The binder, a nanobody, covered a largely nonpolar surface on an Ig-like domain of zebrafish Protogenin A. The site combined a proline-rich loop, a turn bearing isoleucine and valine, the neighbouring strand faces and a second, leucine-containing loop.

Target sequence: STFTQQPASIIVMEGSVARFTCKITATPPPIITWEFNRVTLPLATERITVLPSGVLQIQGVEQRDAGSYRCVAANIVSRRRSTEATLT

Starting nanobody: QVQLVESGGGLVQAGGSLRLSCAASGSISNIYDMGWYRQAPGKQRELVAAIAYNGATAYGDFVKGRFTISRGNAKNTVYLQMNSLSVEDTAVYYCAALALTSGGPTYTYWGQGTQVTVSS

Folding the sequences together gives this model.
Amino acid sequence: STFTQQPASIIVMEGSVARFTCKITATPPPIITWEFNRVTLPLATERITVLPSGVLQIQGVEQRDAGSYRCVAANIVSRRRSTEATLT
Amino acid sequence: QVQLVESGGGLVQAGGSLRLSCAASGSISNIYDMGWYRQAPGKQRELVAAIAYNGATAYGDFVKGRFTISRGNAKNTVYLQMNSLSVEDTAVYYCAALALTSGGPTYTYWGQGTQVTVSS
């Protein structure tokens, strides 16, 4: 399994929507979750959602959301972490 | 938070069959993949069989059609039918599950293992 797309750093305005994408080819198809500053994010809160595609969406971006993000792809045989991408 | 309990191991003659079972319990929001690994003394743990959330299966190369993984209707149980056993199949067999618990990330959980011993 390898990442075919790493998340990219982004700069967004406060109050807007931020999205991070990662893609990985693996068998079985992996479950995608995300870490913020190396702490696992829940799959959904009122502002933060991991979409079925694996995209991390942050609505109503605030200054406290600034930091380092990486995706974690897991299936029964492996767990892999992407490179880190920043939100500024 | 997630417990996996294996059963069905034991002593069997070469050429014989065994059926392993594993049940997951605890505070579980979702169980995705389940599977079986094994480890013989002095060897690395290796994949025996896995069944994914979508039903796709994978087997270790050494299985060569002798073992079949299946899953219960509720998807919290997994079975391994082991046929045509040989002495090289002697190992501790571990159940594994990729599961999501409330408030946490997805992790792979492991059972305590069940011994399978094949005598010649």
């Amino acid at each position: 399994s390898t990442f075919t797309q790493q998340p990219a750093s982004i700069i967004v305005m406060e109050g807007s929507v931020a999205r991070f994408t990662c893609k990985i080819t693996a068998t079985p198809p992996p479950i995608i979750t995300w870490e913020f500053n190396r702490v696992t994010l829940p799959l959904a809160t009122e502002r933060i959602t991991v979409l079925p595609s694996g995209v991390l969406q942050i609505q109503g971006v605030e200054q406290r959301d600034a930091g380092s993000y990486r995706c974690v792809a897991a299936n029964i045989v492996s767990r892999r972490r992407s490179t880190e991408a920043t939100l500024t | 938070q997630v417990q996996l309990v294996e059963s069905g191991g034991g002593l069997v003659q070469a050429g014989g069959s065994l059926r392993l079972s594993c049940a997951a319990s605890g505070s579980i929001s979702n169980i995705y993949d389940m599977g079986w690994y094994r480890q013989a003394p002095g060897k690395q743990r290796e994949l025996v069989a896995a069944i994914a959330y979508n039903g796709a299966t994978a087997y270790g190369d050494f299985v060569k059609g002798r073992f079949t993984i299946s899953r219960g209707n509720a998807k919290n149980t997994v079975y391994l039918q082991m046929n045509s056993l040989s002495v090289e199949d002697t190992a501790v067999y571990y159940c594994a599950a990729l599961a999501l618990t409330s408030g946490g990330p997805t992790y792979t959980y492991w059972g305590q293992g069940t011994q399978v011993t094949v005598s010649s």

No experiments stand behind these structures or binding outcomes; all are predictions. Residues were numbered sequentially along each chain, not by an antibody scheme. Each design was made from the parent, the best design up to that point.

## Design 1: Y53R

For the Y53R variant, predicted affinity improved, and the mutation was kept. The starting nanobody could not be placed reliably on the target, and the new R53 in CDR2 made no consistent contact, so the contacts did not explain the gain.

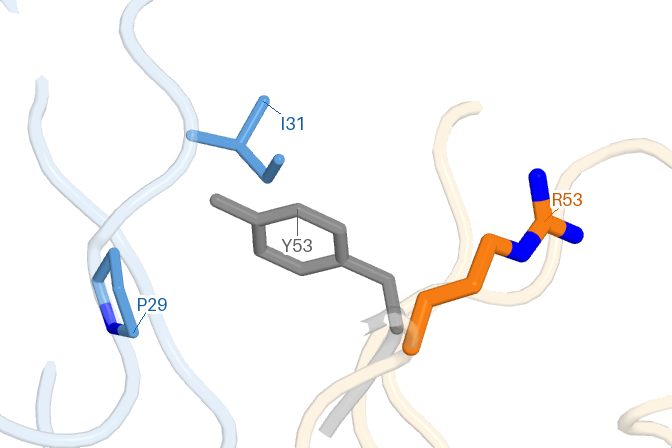
Y53R with target P29 and I31, showing the old side chain in gray, the new one in orange and target residues in blue. Each close-up shows one of several predicted models, with close polar atoms joined by dashes; the discussion ignores those that don't recur across predictions.

## Design 2: T101Y and Y107D

In terms of predicted binding, T101Y with Y107D was an improvement over the parent, and both CDR3 mutations were carried forward. Position 101 had no stable contact before or after, and position 107 only grazed target R79. Elsewhere, binder L100 gained packing on target T33. An aspartate near the positive R79 may have been favorable, but neither mutation was tested alone.

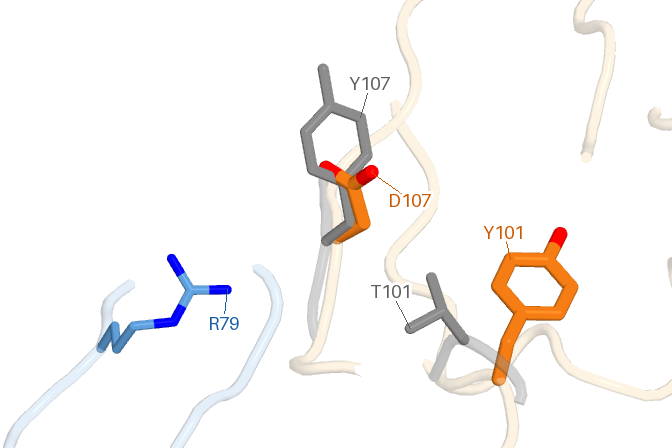
Y107D and T101Y with target R79.

## Design 3: D33Y and P105I

The D33Y and P105I variant was predicted to bind far less strongly than the parent and was discarded. D33 in CDR1 had packed against target P28, N75 and I76 and hydrogen-bonded to the I76 backbone, while P105 in CDR3 had rested on target T40. The variant had no reliable binding mode, and the two effects could not be separated.

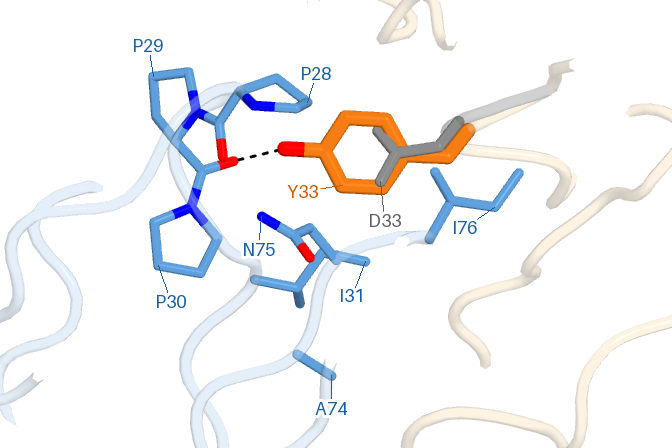
D33Y with target P28 to I31 and A74 to I76.

## Design 4: T106I

Modelling placed T106I far below the parent, which was retained. In CDR3, T106 had packed against target I31 and A74 and hydrogen-bonded to R79 through both backbone and side chain. Isoleucine kept only the backbone bond and lay against target I31 and T33. Binder L98 gained target A74, but binder L47 and L100 left V77 and T33, respectively. In this parent, the new packing apparently did not repay the lost interactions.

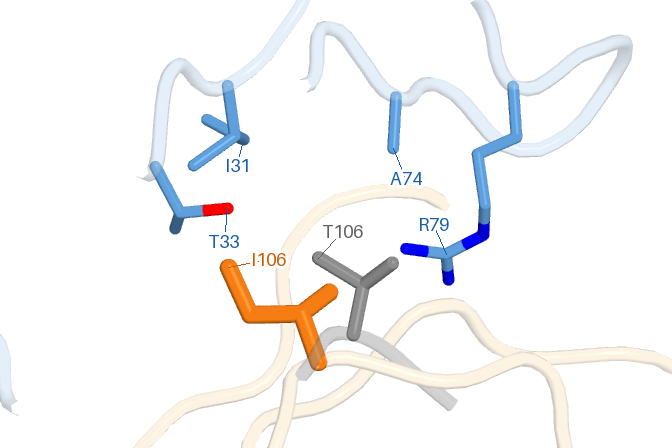
T106I with target I31, T33, A74 and R79.

## Design 5: D33H and T57S

With D33H and T57S, predicted affinity declined sharply, and neither was kept. No dependable pose remained. T57 in CDR2 had only brushed target T27, so losing the aspartate's packing and its bond to target I76 was the likelier, though unproven, cause.

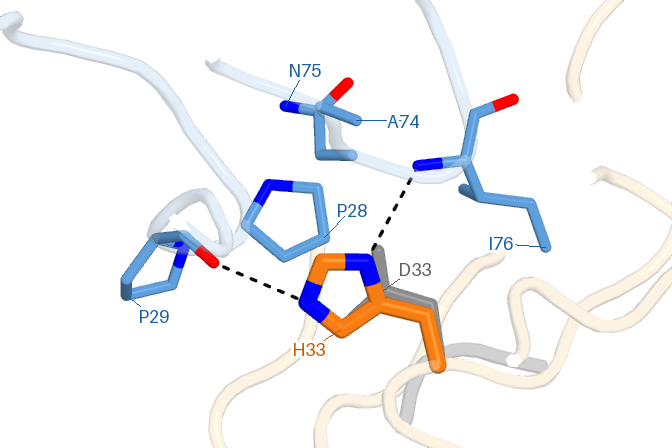
D33H with target P28, P29 and A74 to I76.

## Design 6: G104W

G104W was a step backward in predicted binding and was dropped. The CDR3 glycine had scarcely reached target T40, whereas tryptophan packed against T33 and T40. Binder P105 gained target A74, but binder L100 traded T33 and L43 for I31, and binder D33 lost P28. The large ring seemed to make its contacts at the expense of existing ones.

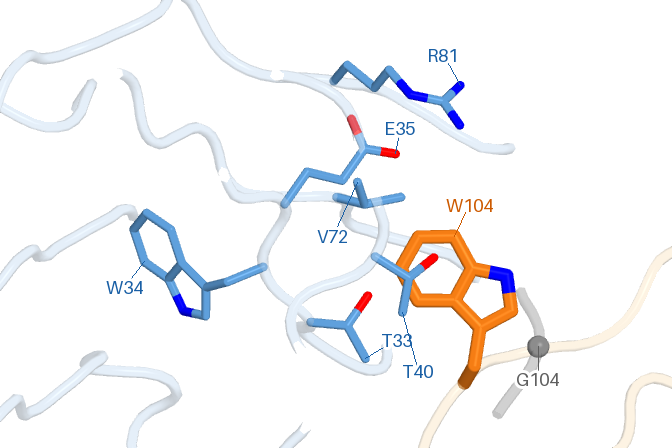
G104W with target residues including T33 and T40, the old binder overlaid on the new pose.

## Design 7: A56L

In the model, the A56L variant seemed to bind far less strongly than the parent, and it was set aside. A56 in CDR2 had lightly touched target P28 and P29; with leucine, the nanobody could no longer be placed with confidence. These rigid prolines probably left little room for a larger side chain.

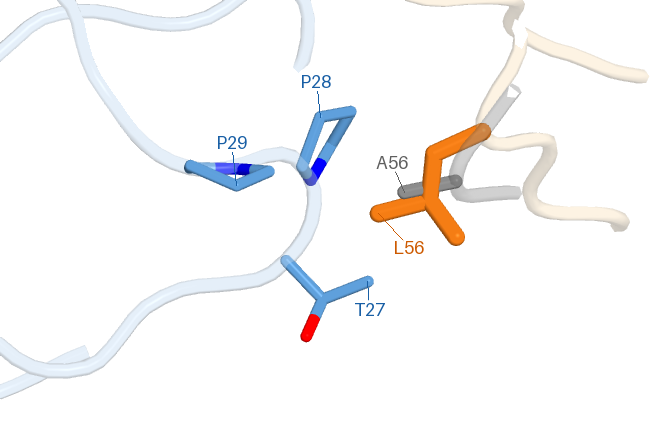
A56L with target T27, P28 and P29.

## Design 8: P105I and T106I

The prediction placed P105I with T106I above the parent, and both were adopted. I105 lay against target T40, as proline had. I106 lost the threonine's side-chain hydrogen bond but kept the backbone bond to target R79, and its packing shifted from I31 and A74 to T33, A74 and R79. Binder A56 settled on target P29, binder L100 moved from T33 to I31, and binder S102 formed a backbone-to-backbone hydrogen bond with target L43.

T106I alone had been strongly unfavorable, so its outcome depended on its neighbour. Removing the proline may have freed CDR3 to seat the isoleucine differently, although P105I was never tested alone.

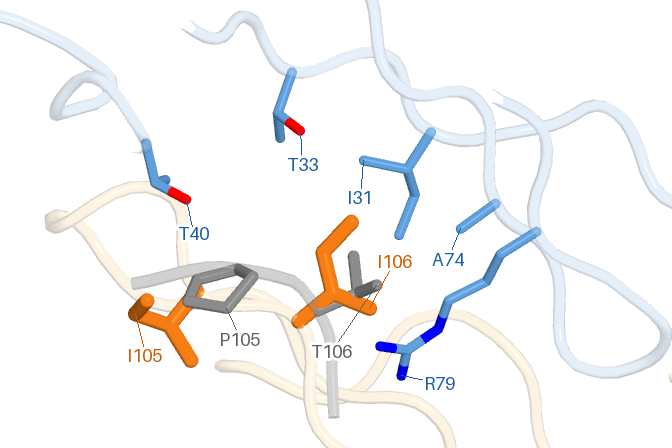
P105I and T106I with target I31, T33, T40, A74 and R79.

## Design 9: D33Y

For D33Y alone, predicted affinity declined, and the aspartate stayed. Tyrosine left target N75 and I76 to pack on P28 and hydrogen-bond to the P29 backbone. Framework Y37 exchanged its bond to target I76 for packing on I76 and V77, while binder L47 and A56 lost V77 and P29, respectively. The short aspartate appeared better suited to holding the target's I76 turn in place.

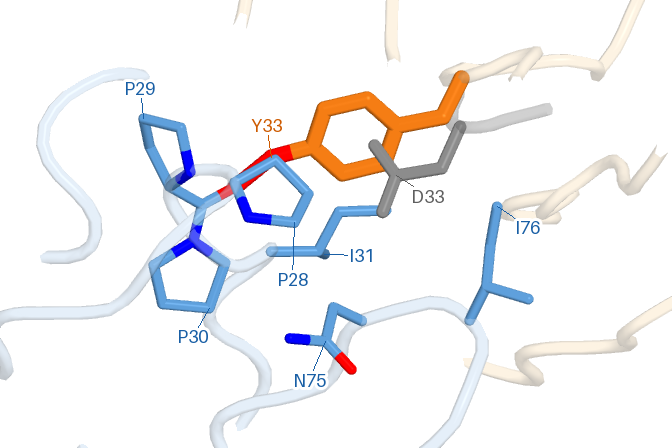
D33Y with target P28 to I31, N75 and I76.

## Design 10: A56G and A58Y

In computed binding, A56G with A58Y was a step back from the parent, and both CDR2 mutations were dropped. Glycine gave up the contact with target P29, and position 58 shifted from target T27 to P28 and P29. Binder Y37 and I106 gained packing, but binder D33 lost its hold on target N75 and I76, which may have outweighed those gains.

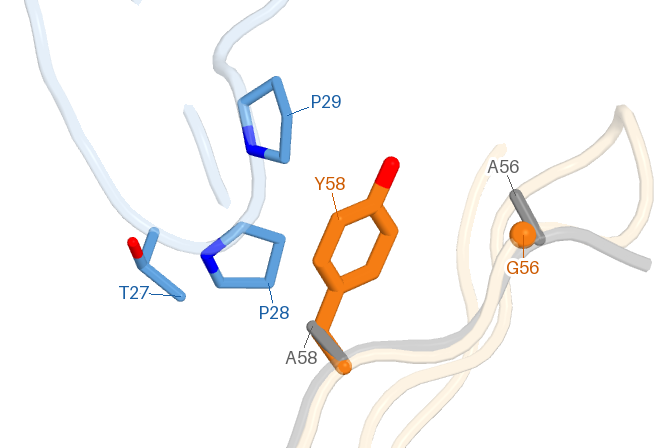
A56G and A58Y with target T27 to P29, the old binder overlaid on the new pose.

## Design 11: A52Y and T108Q

The A52Y and T108Q variant was expected to bind much more weakly than the parent and was not kept. A52 in CDR2 had skimmed target P28 and P29, whereas tyrosine packed against P28, N75 and I76. Position 108 in CDR3 gained only a marginal contact with target I76. Binder A50, A56 and A58 all lost their packing on the proline-rich loop, suggesting that the ring wedged CDR2 away.

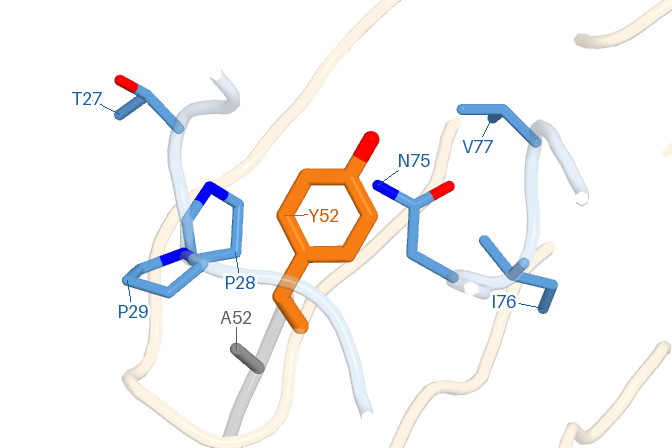
A52Y with target T27 to P29 and N75 to V77.

## Design 12: A58Y and L100V

Modelling ranked A58Y with L100V far below the parent, and the pair was rejected. Y58 again lay on target P28 and P29 while binder D33 disengaged from N75 and I76. The shorter valine at position 100 kept target I31 but no longer reached L43, possibly adding to the cost.

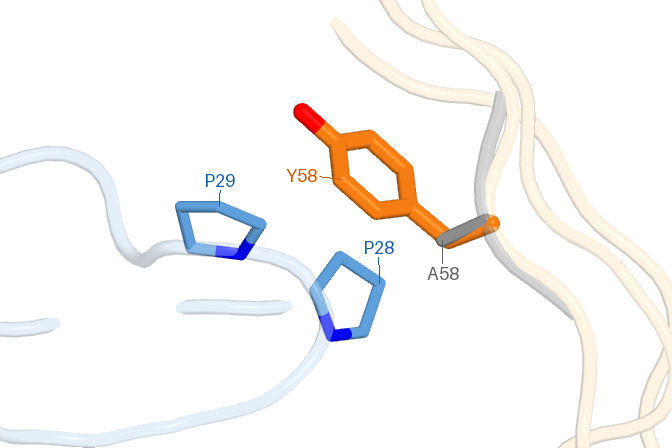
A58Y with target P28 and P29, the old binder overlaid on the new pose.

## Design 13: N54F and G104W

For N54F with G104W, predicted affinity fell steeply, and the parent stood. Position 54 in CDR2 lost its slight contact with target P29. W104 pressed on target T40 and P42, which glycine had only grazed, but the bond between binder S102 and target L43 disappeared, as did the packing of binder L100 on I31 and I105 on T40. Tryptophan again appeared to disturb the surrounding CDR3.

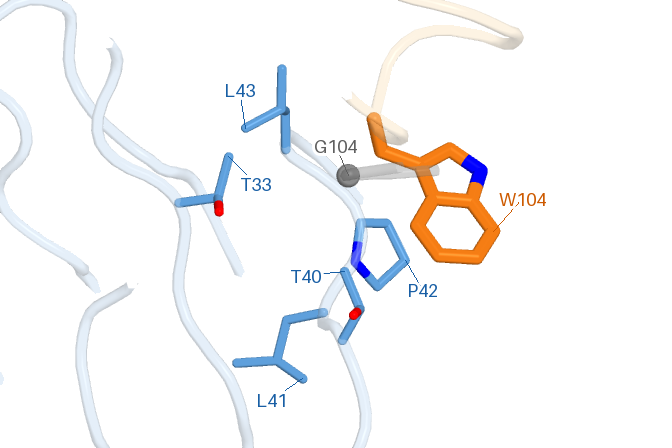
G104W with target T33 and T40 to L43.

## Design 14: D33F and D107W

D33F with D107W was a large setback in predicted binding, and neither was retained. Phenylalanine added target P28 and P30 to the N75 and I76 contacts, but its side chain could not hydrogen-bond to I76. W107 merely brushed target R79. Despite some new packing elsewhere, binder A50, A56 and I106 lost target P28, P29 and T33, respectively. Added nonpolar surface seemed unable to replace the original fit.

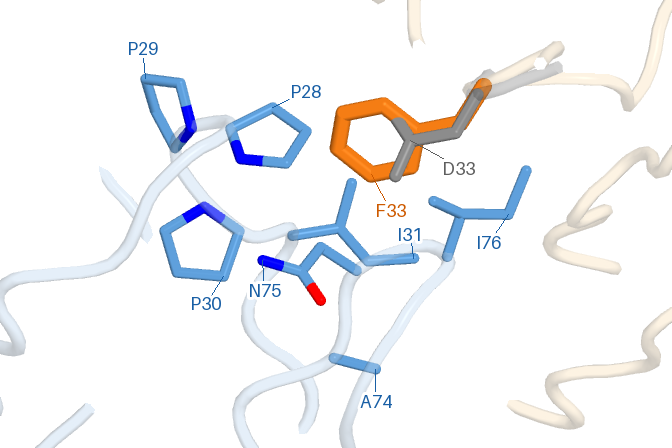
D33F with target P28 to I31 and A74 to I76.

## Design 15: D33L and N54L

The D33L and N54L variant was predicted to bind far less strongly than the parent and was discarded. L33 packed against target P28 and I76, losing N75 and the hydrogen bond, while L54 made no lasting contact. Binder Y37 also lost its bond to I76, and binder L47 and A56 left V77 and P29. Leucine resembles aspartate in shape, so polarity probably mattered at position 33, although N54L may have contributed.

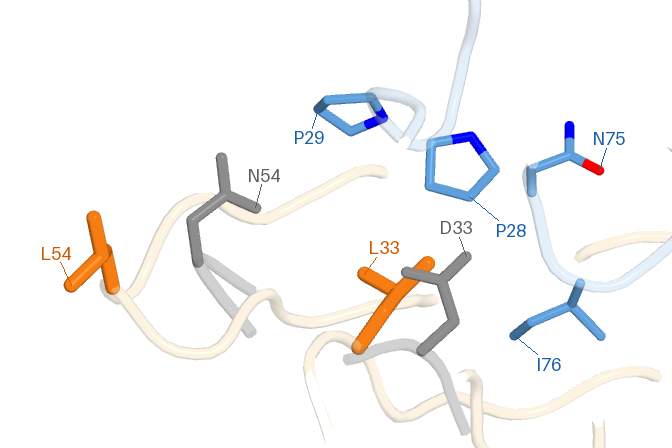
D33L and N54L with target P28, P29, N75 and I76.

## Design 16: A58Y

The calculation put A58Y alone below the parent, so alanine remained. Tyrosine kept target T27 and added P28 and P29, and binder Y37 and T108 gained packing on target I76. Yet binder D33 lost N75 and I76, as in every design containing Y58. Bulk here probably shifted the nanobody enough to break that anchor.

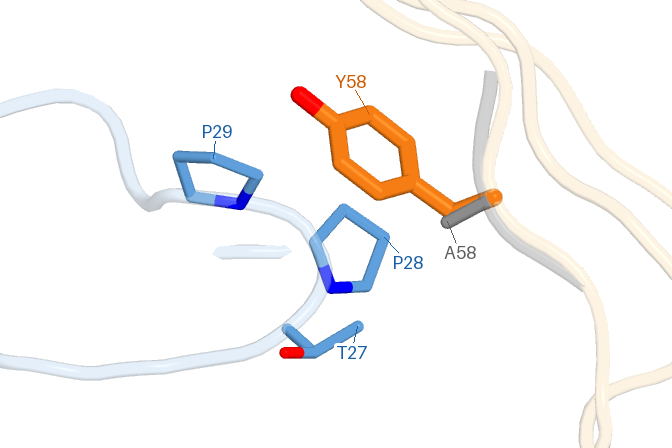
A58Y with target T27 to P29, the old binder overlaid on the new pose.

## Design 17: G103T

For the G103T variant, predicted affinity improved, and the mutation was kept. Like glycine, this CDR3 threonine only skirted target T40 to L43. Binder A58 gained target P28 and binder I106 gained I31, while binder I105 lost T40. The local contacts did not explain the benefit, which may have come from a less flexible loop.

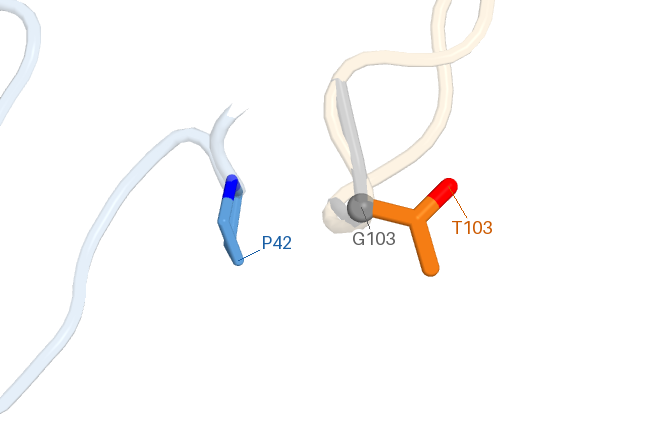
G103T with target P42.

## The resulting design

Design 17 was the best overall and was predicted to bind far better than the start. It carried Y53R, T101Y, G103T, P105I, T106I and Y107D.

Final sequence: QVQLVESGGGLVQAGGSLRLSCAASGSISNIYDMGWYRQAPGKQRELVAAIARNGATAYGDFVKGRFTISRGNAKNTVYLQMNSLSVEDTAVYYCAALALYSTGIIDTYWGQGTQVTVSS

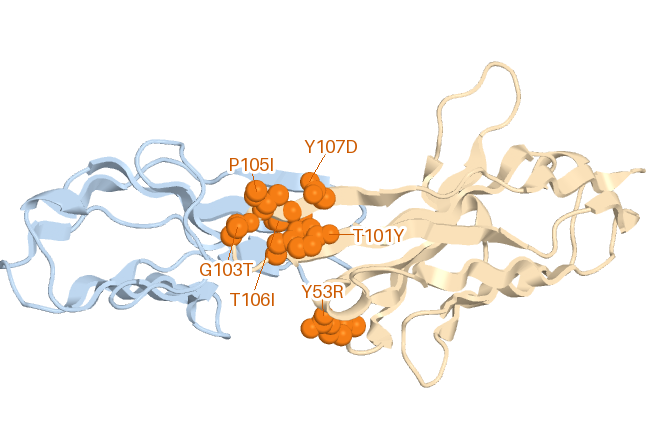
The final complex, with the target in pale blue, the binder in pale orange and side chains that differ from the start as orange spheres.

The predictions favored a binder that held the target's I76 backbone with hydrogen bonds from D33 and Y37 and surrounded that turn with nonpolar L47, A96 and L98. Small alanines at binder positions 50, 56 and 58 suited the proline-rich loop. Binder Y32, L98, L100 and I106 covered target I31, with L100 long enough to reach L43, while backbone bonds tied binder S102 to target L43 and binder I106 to target R79. Isoleucine at 106 was favored only alongside isoleucine at 105.

The predictions disfavored every design that replaced binder D33 or put a large side chain at 52, 54, 56, 58 or 104, although 52 and 54 were changed only in pairs. Extra packing from bulky residues generally came at the cost of contacts already in place.